# Nanobody design against an Acidobacteriota HAD family phosphatase

The site on this HAD family phosphatase, from an Acidobacteriota bacterium, posed a problem of mixed chemistry. Acidic and basic side chains lay among nonpolar ones across helices and loops, so a nanobody had to cover the nonpolar surface without burying an unpaired charge. All structures and binding outcomes here were computational predictions, and none was measured experimentally.

Target sequence (possibly a single domain): MPLSGVVFDFDGVLADSEPLHLRAFQQALAPCHITLAANDYYERYLGFDDVGVFRAVARDGRWELTEATLAELVTVKGKRFDELAKQGAALFPGAADAVRRIAGWVPVAIASGALRAEIETLLSTTGLRRHFKTVVASGDTPRSKPSPDPYARAVDLLRPFTATAGLDPDGCFVAIEDSNWGIESALAAGLRCIGIAHTYPAETLRDAHLVLPSIDRLDIEQARQACEDP

Starting nanobody: QVQLQESGGGLVQAGGSLRLSCTYSGQTDDILKFGWFRQAPGKERETVATIYASSGYTQYADAVKGRFTISRDNAKDTVYLEMNSLKPEDTAVYYCASRSWGYPPGDFDNWGQGTQVTVSS

In silico complex, binder last:
Amino acid sequence: MPLSGVVFDFDGVLADSEPLHLRAFQQALAPCHITLAANDYYERYLGFDDVGVFRAVARDGRWELTEATLAELVTVKGKRFDELAKQGAALFPGAADAVRRIAGWVPVAIASGALRAEIETLLSTTGLRRHFKTVVASGDTPRSKPSPDPYARAVDLLRPFTATAGLDPDGCFVAIEDSNWGIESALAAGLRCIGIAHTYPAETLRDAHLVLPSIDRLDIEQARQACEDP
Amino acid sequence: QVQLQESGGGLVQAGGSLRLSCTYSGQTDDILKFGWFRQAPGKERETVATIYASSGYTQYADAVKGRFTISRDNAKDTVYLEMNSLKPEDTAVYYCASRSWGYPPGDFDNWGQGTQVTVSS
Repeated sequence: MPLSGVVFDFDGVLADSEPLHLRAFQQALAPCHITLAANDYYERYLGFDDVGVFRAVARDGRWELTEATLAELVTVKGKRFDELAKQGAALFPGAADAVRRIAGWVPVAIASGALRAEIETLLSTTGLRRHFKTVVASGDTPRSKPSPDPYARAVDLLRPFTATAGLDPDGCFVAIEDSNWGIESALAAGLRCIGIAHTYPAETLRDAHLVLPSIDRLDIEQARQACEDP
Repeated sequence: QVQLQESGGGLVQAGGSLRLSCTYSGQTDDILKFGWFRQAPGKERETVATIYASSGYTQYADAVKGRFTISRDNAKDTVYLEMNSLKPEDTAVYYCASRSWGYPPGDFDNWGQGTQVTVSS
């Protein structure tokens, strides 16, 4: 099936930002005397959006979480993340080049559980924004990953650009993911998927069509290979 | 909650075929994927095949590729496992399961009671 587009996850694929999210969650929870261990974050909570993380942590820790407290925690977490990101948010090595290489061949988009402001700020400061036809961020779909909604929306928004580029709008779309939540979201939406072993060992990403050790290894050949039958 | 009921197990000779059925009901809109699993005596439960509810994308364990087929009939709210070229090594209790959106990867949150498949020489 011919390659028609690529949809990138943001955190853990392009942005080396998951440790900053963890730290921001920990800082937001500290005044409540709630400890969020790194191991629990990566194993149980990483794939949810901010609201989902706080709800899951409260459920697992059996503490009451009112809607007012949830809104406050989300706001505080956002402020802590912004402070941390200004001090050291960065792309993974080779991420910018991978985006530029792929965007030269097919339309590209982002599908992410991150806030739009977080995504747009990093893309603007690194000069990458112009390569993306669209960004699907937290809150842009009724459900977040692992629901198919974010990837299905990203593909729908890419289709007019694939047609304009002379590509098959019903062809193969490939997701680039670092986590099993994201891989499941992509597969549920009918995309092919490449796993990037930035966050988890490669053997844990075996549901992807291909697995690469890092984003700098992504080239048009790998995206086309993911579109090949089994 | 989602409720799952397996049927179709039994005794079959090596080289034979069986089709397992799993009917599902309840809050089914939240299902990400279905799976068939099996557990032989003294062994850990293992994944046999999975199917994604929205896309129909399927995955198989290496031991069953080319012999088993997972499928879904939305009109009958049923997931099937067609098992061909059966071997004595396929003898196990077979379980149907589903995974909802809100659970971490690998955590199938709904399980059937299981159905015994016995493959004789």

Positions were numbered sequentially along each chain, not by an antibody scheme. At the start, the binder's CDR1 reached target R143, P146 and E184, its CDR2 lay over L187 and A188, and its CDR3 ran from S147 to W181. Each trial mutated the baseline, meaning the best design up to that point.

Trial 1. The mutation was K to R at position 33 in CDR1, where the lysine formed a salt bridge with target E184. Carrying it, the modeled complex appeared as stable as the baseline, which stayed in place. R33 bridged to target E184 and also D207, but binder Q59, W101 and P105 each lost some packing, which may have cancelled the gain.

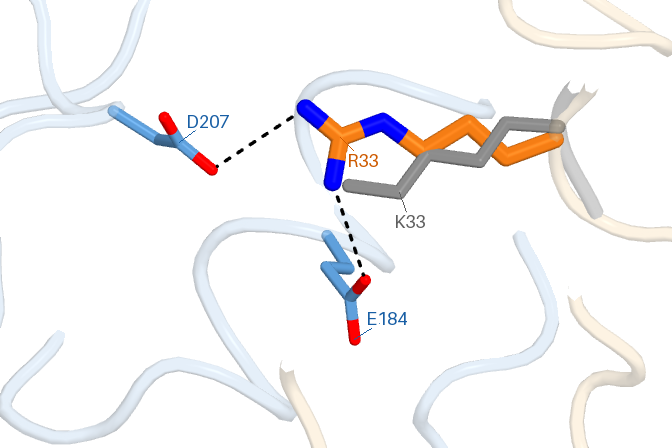
K to R at position 33, with the old side chain in gray, the new one in orange and target E184 and D207 in blue. The close-ups each come from a single predicted structure, whose polar contacts are dashed; the text counts only contacts that most of the models share.

Trial 2. G went to A at position 102 in CDR3, where the glycine only grazed target F48 and R59. In this variant the predicted interaction was preserved, and the baseline was unchanged. A102 found no lasting partner, and a few contacts elsewhere lapsed, including the salt bridge from binder D30 to target R143. The methyl group seemed tolerated but of little use.

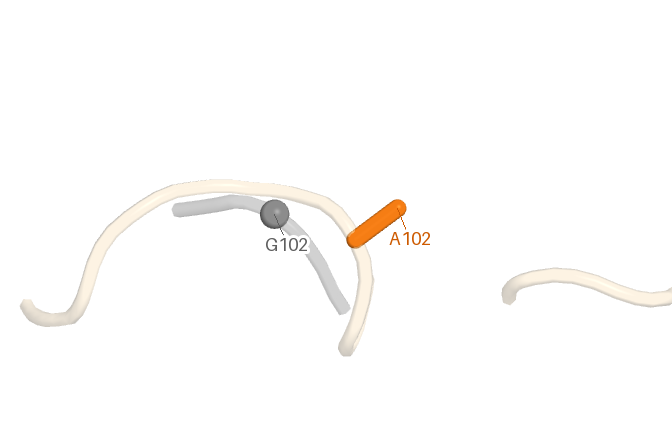
G to A at position 102, with no target residue near enough to draw.

Trial 3. D went to E at position 107 and F to Y at position 108, both in CDR3, where neither old residue held a steady target contact. Set against the baseline, the variant was predicted to bind better, and it became the new baseline. E107 formed a salt bridge with target R44, while Y108 made no steady contact. Glutamate's extra methylene plausibly brought the charge within reach, although neither mutation was tried alone.

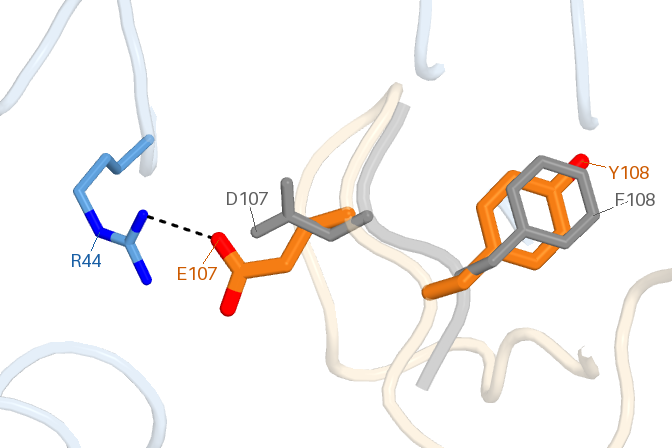
D to E at position 107 and F to Y at position 108, with target R44.

Trial 4. In CDR2, Y went to R at position 52 and Y to F at position 57. Y52 had packed against target E184, L187 and A188, while Y57 lay against L187 and hydrogen-bonded to H209. Predicted binding deteriorated sharply, and the pair was dropped. The variant could not be placed reliably on the target. A charge on a partly nonpolar patch or the missing hydroxyl at position 57 could have been responsible.

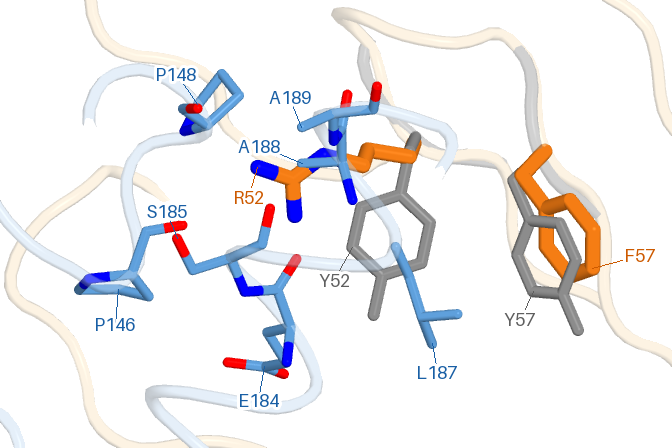
Y to R at position 52 and Y to F at position 57, laid onto the earlier pose near target E184, L187 and A188.

Trial 5. Y went to H at position 52, replacing the ring that rested on target E184, L187 and A188. With histidine, the modeled complex appeared less stable than the baseline, which was retained. H52 touched target P148 and A188 instead. Binder Y57 gained packing on A188, but K33 lost its salt bridge, L32 its contact with E184 and S55 its hydrogen bond to the L187 backbone. The larger tyrosine probably helped seat its neighbors.

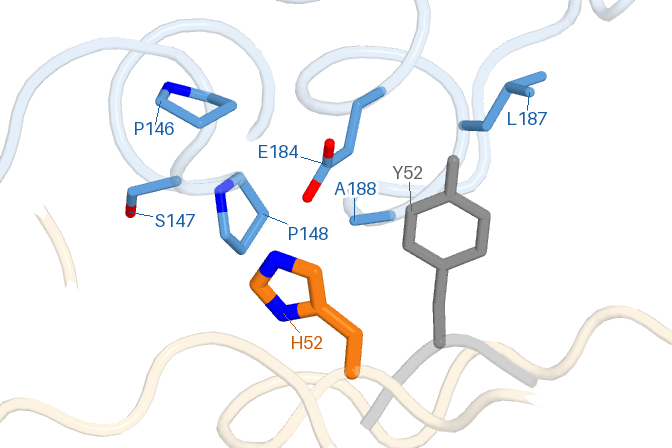
Y to H at position 52, with target P148, E184, L187 and A188.

Trial 6. Y went to I at position 103 in CDR3, where the tyrosine packed against target R59. The predicted interaction was weakened, and the mutation was not kept. I103 made no steady contact. An aromatic ring can lie flat against arginine, which a short, branched side chain presumably could not imitate.

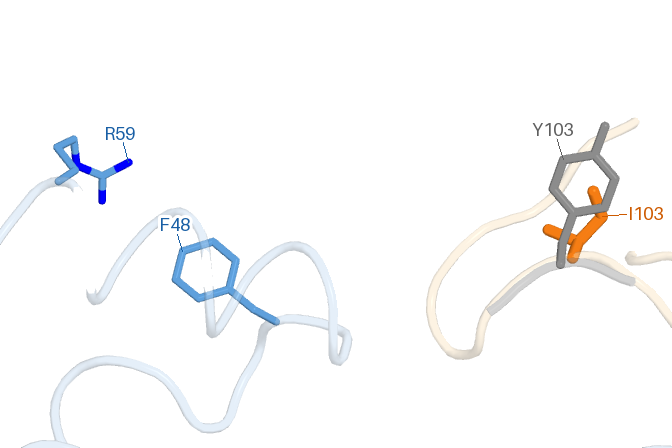
Y to I at position 103, with target F48 and R59.

Trial 7. In CDR2, S went to R at position 54 and Y to R at position 57. The serine had hydrogen-bonded to the backbone of target A188, and the tyrosine had met L187 and H209. Against the baseline, predicted binding was far inferior, so neither was adopted. No dependable binding pose emerged. Long, charged side chains may have suited this close-fitting patch poorly, though their separate effects were unknown.

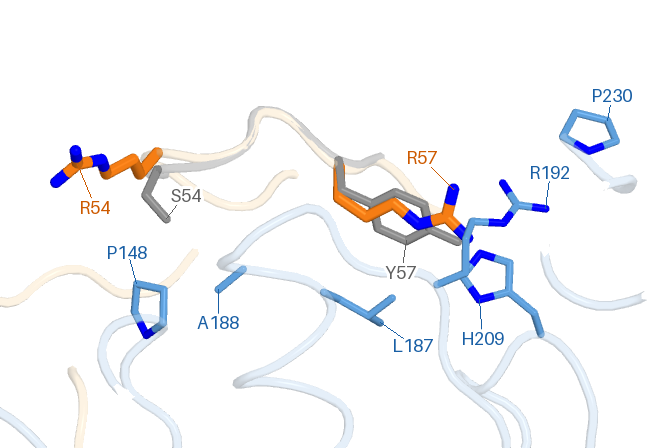
S to R at position 54 and Y to R at position 57, laid onto the earlier pose near target L187, A188, R192 and H209.

Trial 8. P went to L at position 105 in CDR3, where the proline sat against target N180, W181 and E184. Binding was predicted to deteriorate greatly, and the proline stayed. L105 touched the same residues, yet binder G102 and Y103 lost hold of target R59, and P104 lost target R44. This suggested that proline, which restricts the backbone, also shaped the loop for its neighbors.

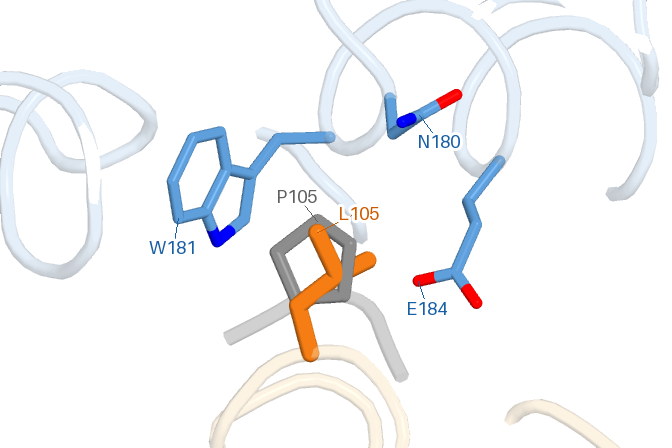
P to L at position 105, with target N180, W181 and E184.

Trial 9. Y went to S at position 52 and P to Y at position 105. The tyrosine had covered target E184, L187 and A188, and the proline N180, W181 and E184. Carrying both mutations, the modeled complex appeared far less stable than the baseline and was set aside. Its arrangement was too uncertain to assign contacts. Lost aromatic packing and a disturbed CDR3 were both plausible causes.

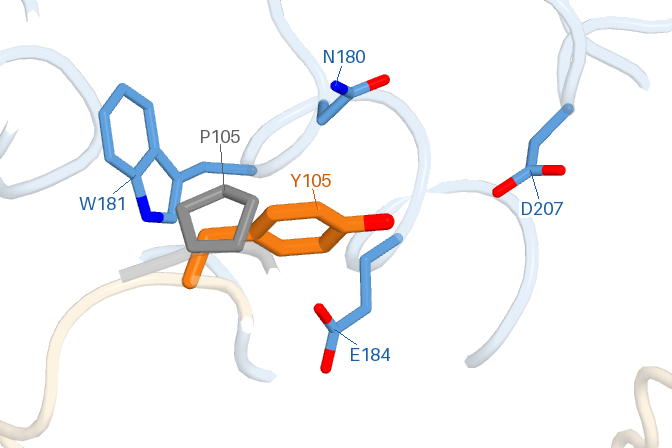
P to Y at position 105, with target N180, W181, E184 and D207.

Trial 10. L went to Y at position 32 in CDR1, and S to Y at position 54 in CDR2. The leucine had packed against target P146 and E184, and the serine had bonded to the A188 backbone. The predicted interaction was severely weakened, and the baseline stood. Modeling gave no trustworthy placement. Either ring may have been too bulky for its space.

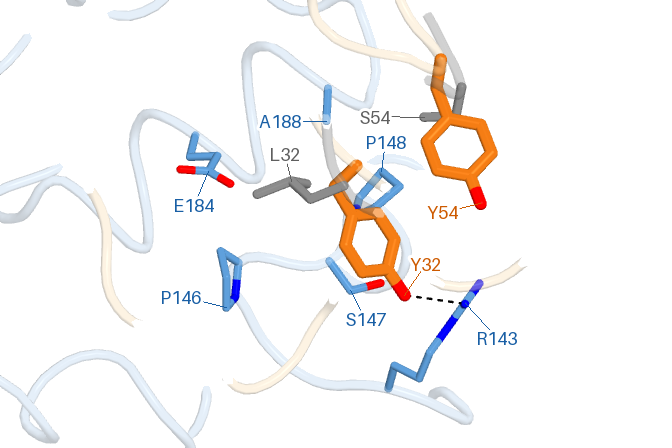
L to Y at position 32 and S to Y at position 54, with target P146, E184 and A188.

Trial 11. In CDR3, P went to D at position 104 and E to K at position 107. The proline had packed against target R44 and W181, and the glutamate had paired with R44. Compared with the baseline, the variant was predicted to bind far more weakly and was discarded. Neither new residue held a contact, binder G102 and Y103 lost target R59, and P105 lost target E184. Repulsion between lysine and arginine, loss of the proline's packing, or both could have unseated the loop.

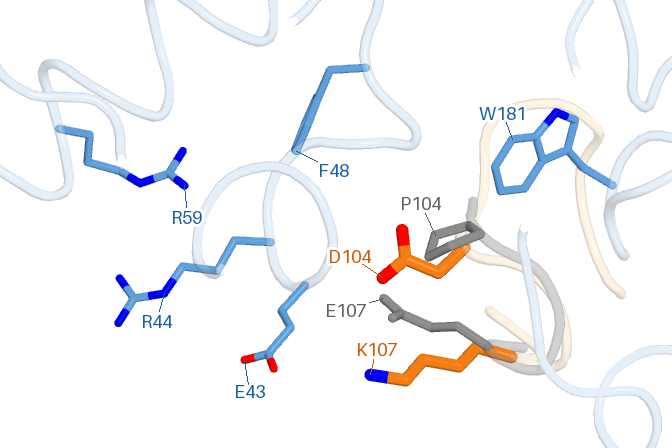
P to D at position 104 and E to K at position 107, with target E43, R44 and W181.

Trial 12. S went to G at position 55 in CDR2. The serine had hydrogen-bonded to the backbone of target L187, packed against A188 and shared a main-chain hydrogen bond with it. Predicted binding fell steeply, so the serine remained. G55 made no steady contact, binder Y52 and Y57 came off target L187, and L32 came off E184. The small polar side chain probably anchored the loop, which glycine may also have made more flexible.

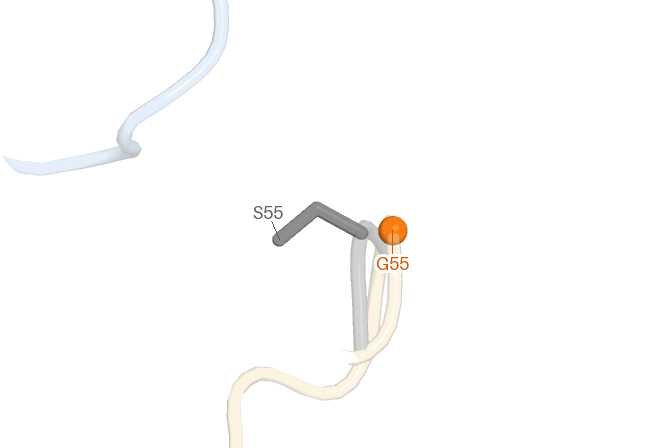
S to G at position 55, with the old binder laid onto the new pose and no target residue near enough to draw.

Trial 13. R went to K at position 99 in CDR3, where the arginine formed a salt bridge with target E184. With lysine, the modeled complex appeared less stable, and the baseline was kept. K99 still bridged to E184, but binder L32 lost target P146, and G102 and Y103 lost target R59. Charge alone seemed insufficient, perhaps because arginine's broad guanidinium group also braced the surrounding loops.

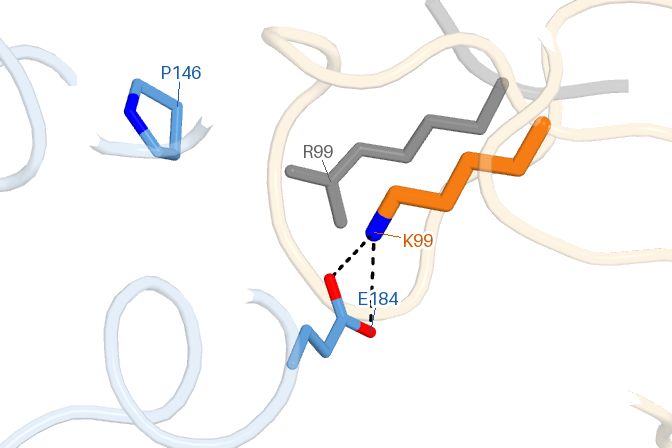
R to K at position 99, with target P146 and E184.

Trial 14. P went to G at position 105, removing the ring that met target N180, W181 and E184. In this variant the predicted interaction was weakened, and it was not carried forward. G105 had no steady contact, and the neighboring contacts with target R44 and R59 disappeared as they had with leucine. That again pointed to proline setting the loop's shape.

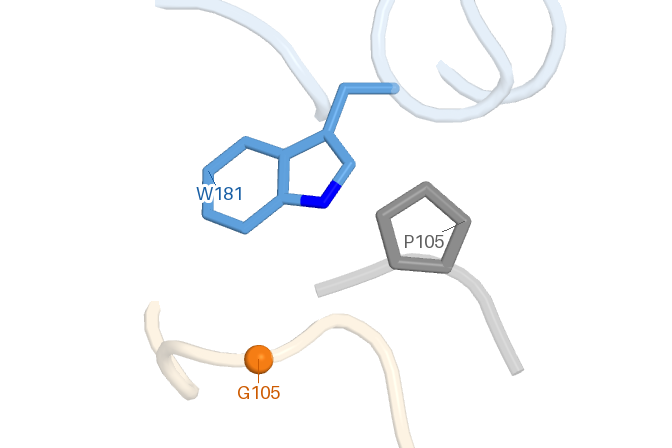
P to G at position 105, with the old binder laid onto the new pose beside target W181.

Trial 15. G went to S at position 102, where the glycine's backbone in this baseline hydrogen-bonded to target R59. Set against the baseline, the variant showed superior predicted binding and replaced it. S102 kept the same hydrogen bond, so the contacts did not explain the gain. Serine may have steadied the loop, although alanine had made no difference in the starting design.

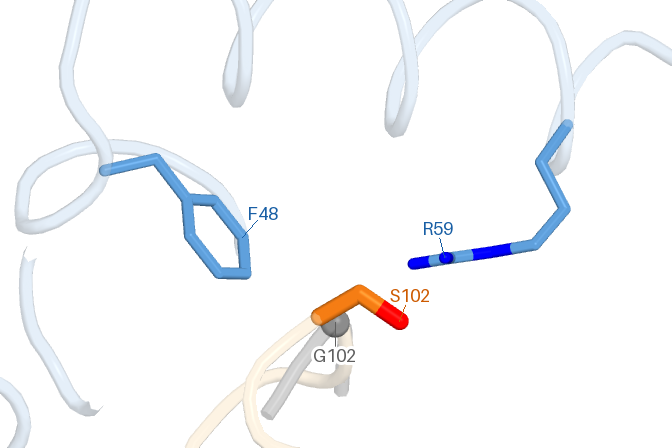
G to S at position 102, with target F48 and R59.

Trial 16. L went to Y at position 32 and P to H at position 104. The leucine had rested on target P146 and E184, and the proline on R44 and W181. Binding was expected to deteriorate greatly, and the baseline was retained. No reliable pose was found. Crowding or an altered CDR3 shape could have been the cause, but neither position was ever mutated alone.

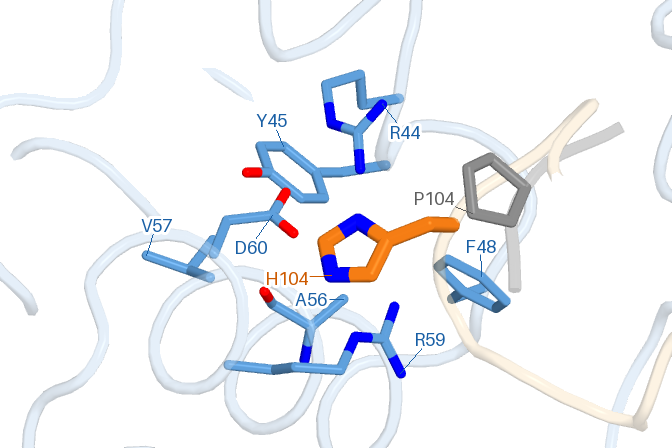
P to H at position 104, laid onto the earlier pose near target R44, F48 and R59.

The best design overall came from trial 15 and carried G to S at position 102, D to E at position 107 and F to Y at position 108. It was predicted to bind far better than the start, with a confidently modeled interface.

Final nanobody: QVQLQESGGGLVQAGGSLRLSCTYSGQTDDILKFGWFRQAPGKERETVATIYASSGYTQYADAVKGRFTISRDNAKDTVYLEMNSLKPEDTAVYYCASRSWSYPPGEYDNWGQGTQVTVSS

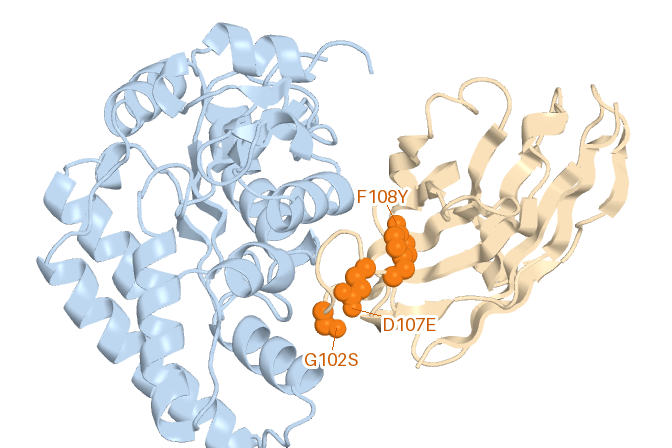
The final complex, with the target in pale blue, the binder in pale orange and the side chains that differ from the start as orange spheres.

The predictions favored a binder that paired target E184 with positive charges at positions 33 (lysine or arginine) and 99 (arginine rather than lysine), with L32 packed alongside. Around target L187 and A188, they favored tyrosine at position 52 and serine at 55, flanked by S54 and Y57. In CDR3, they favored serine at 102, an aromatic ring at 103 against target R59, and prolines at 104 and 105 against target W181. Glutamate at 107, introduced together with Y108, supplied a partner for target R44.

The models disfavored shrinking the side chains at positions 52 or 55 and replacing P105, even with a residue that kept its contacts. They also disfavored combinations that put bulk at 32 or 54, arginine in CDR2, or lysine opposite target R44, although the evidence there came only from paired mutations.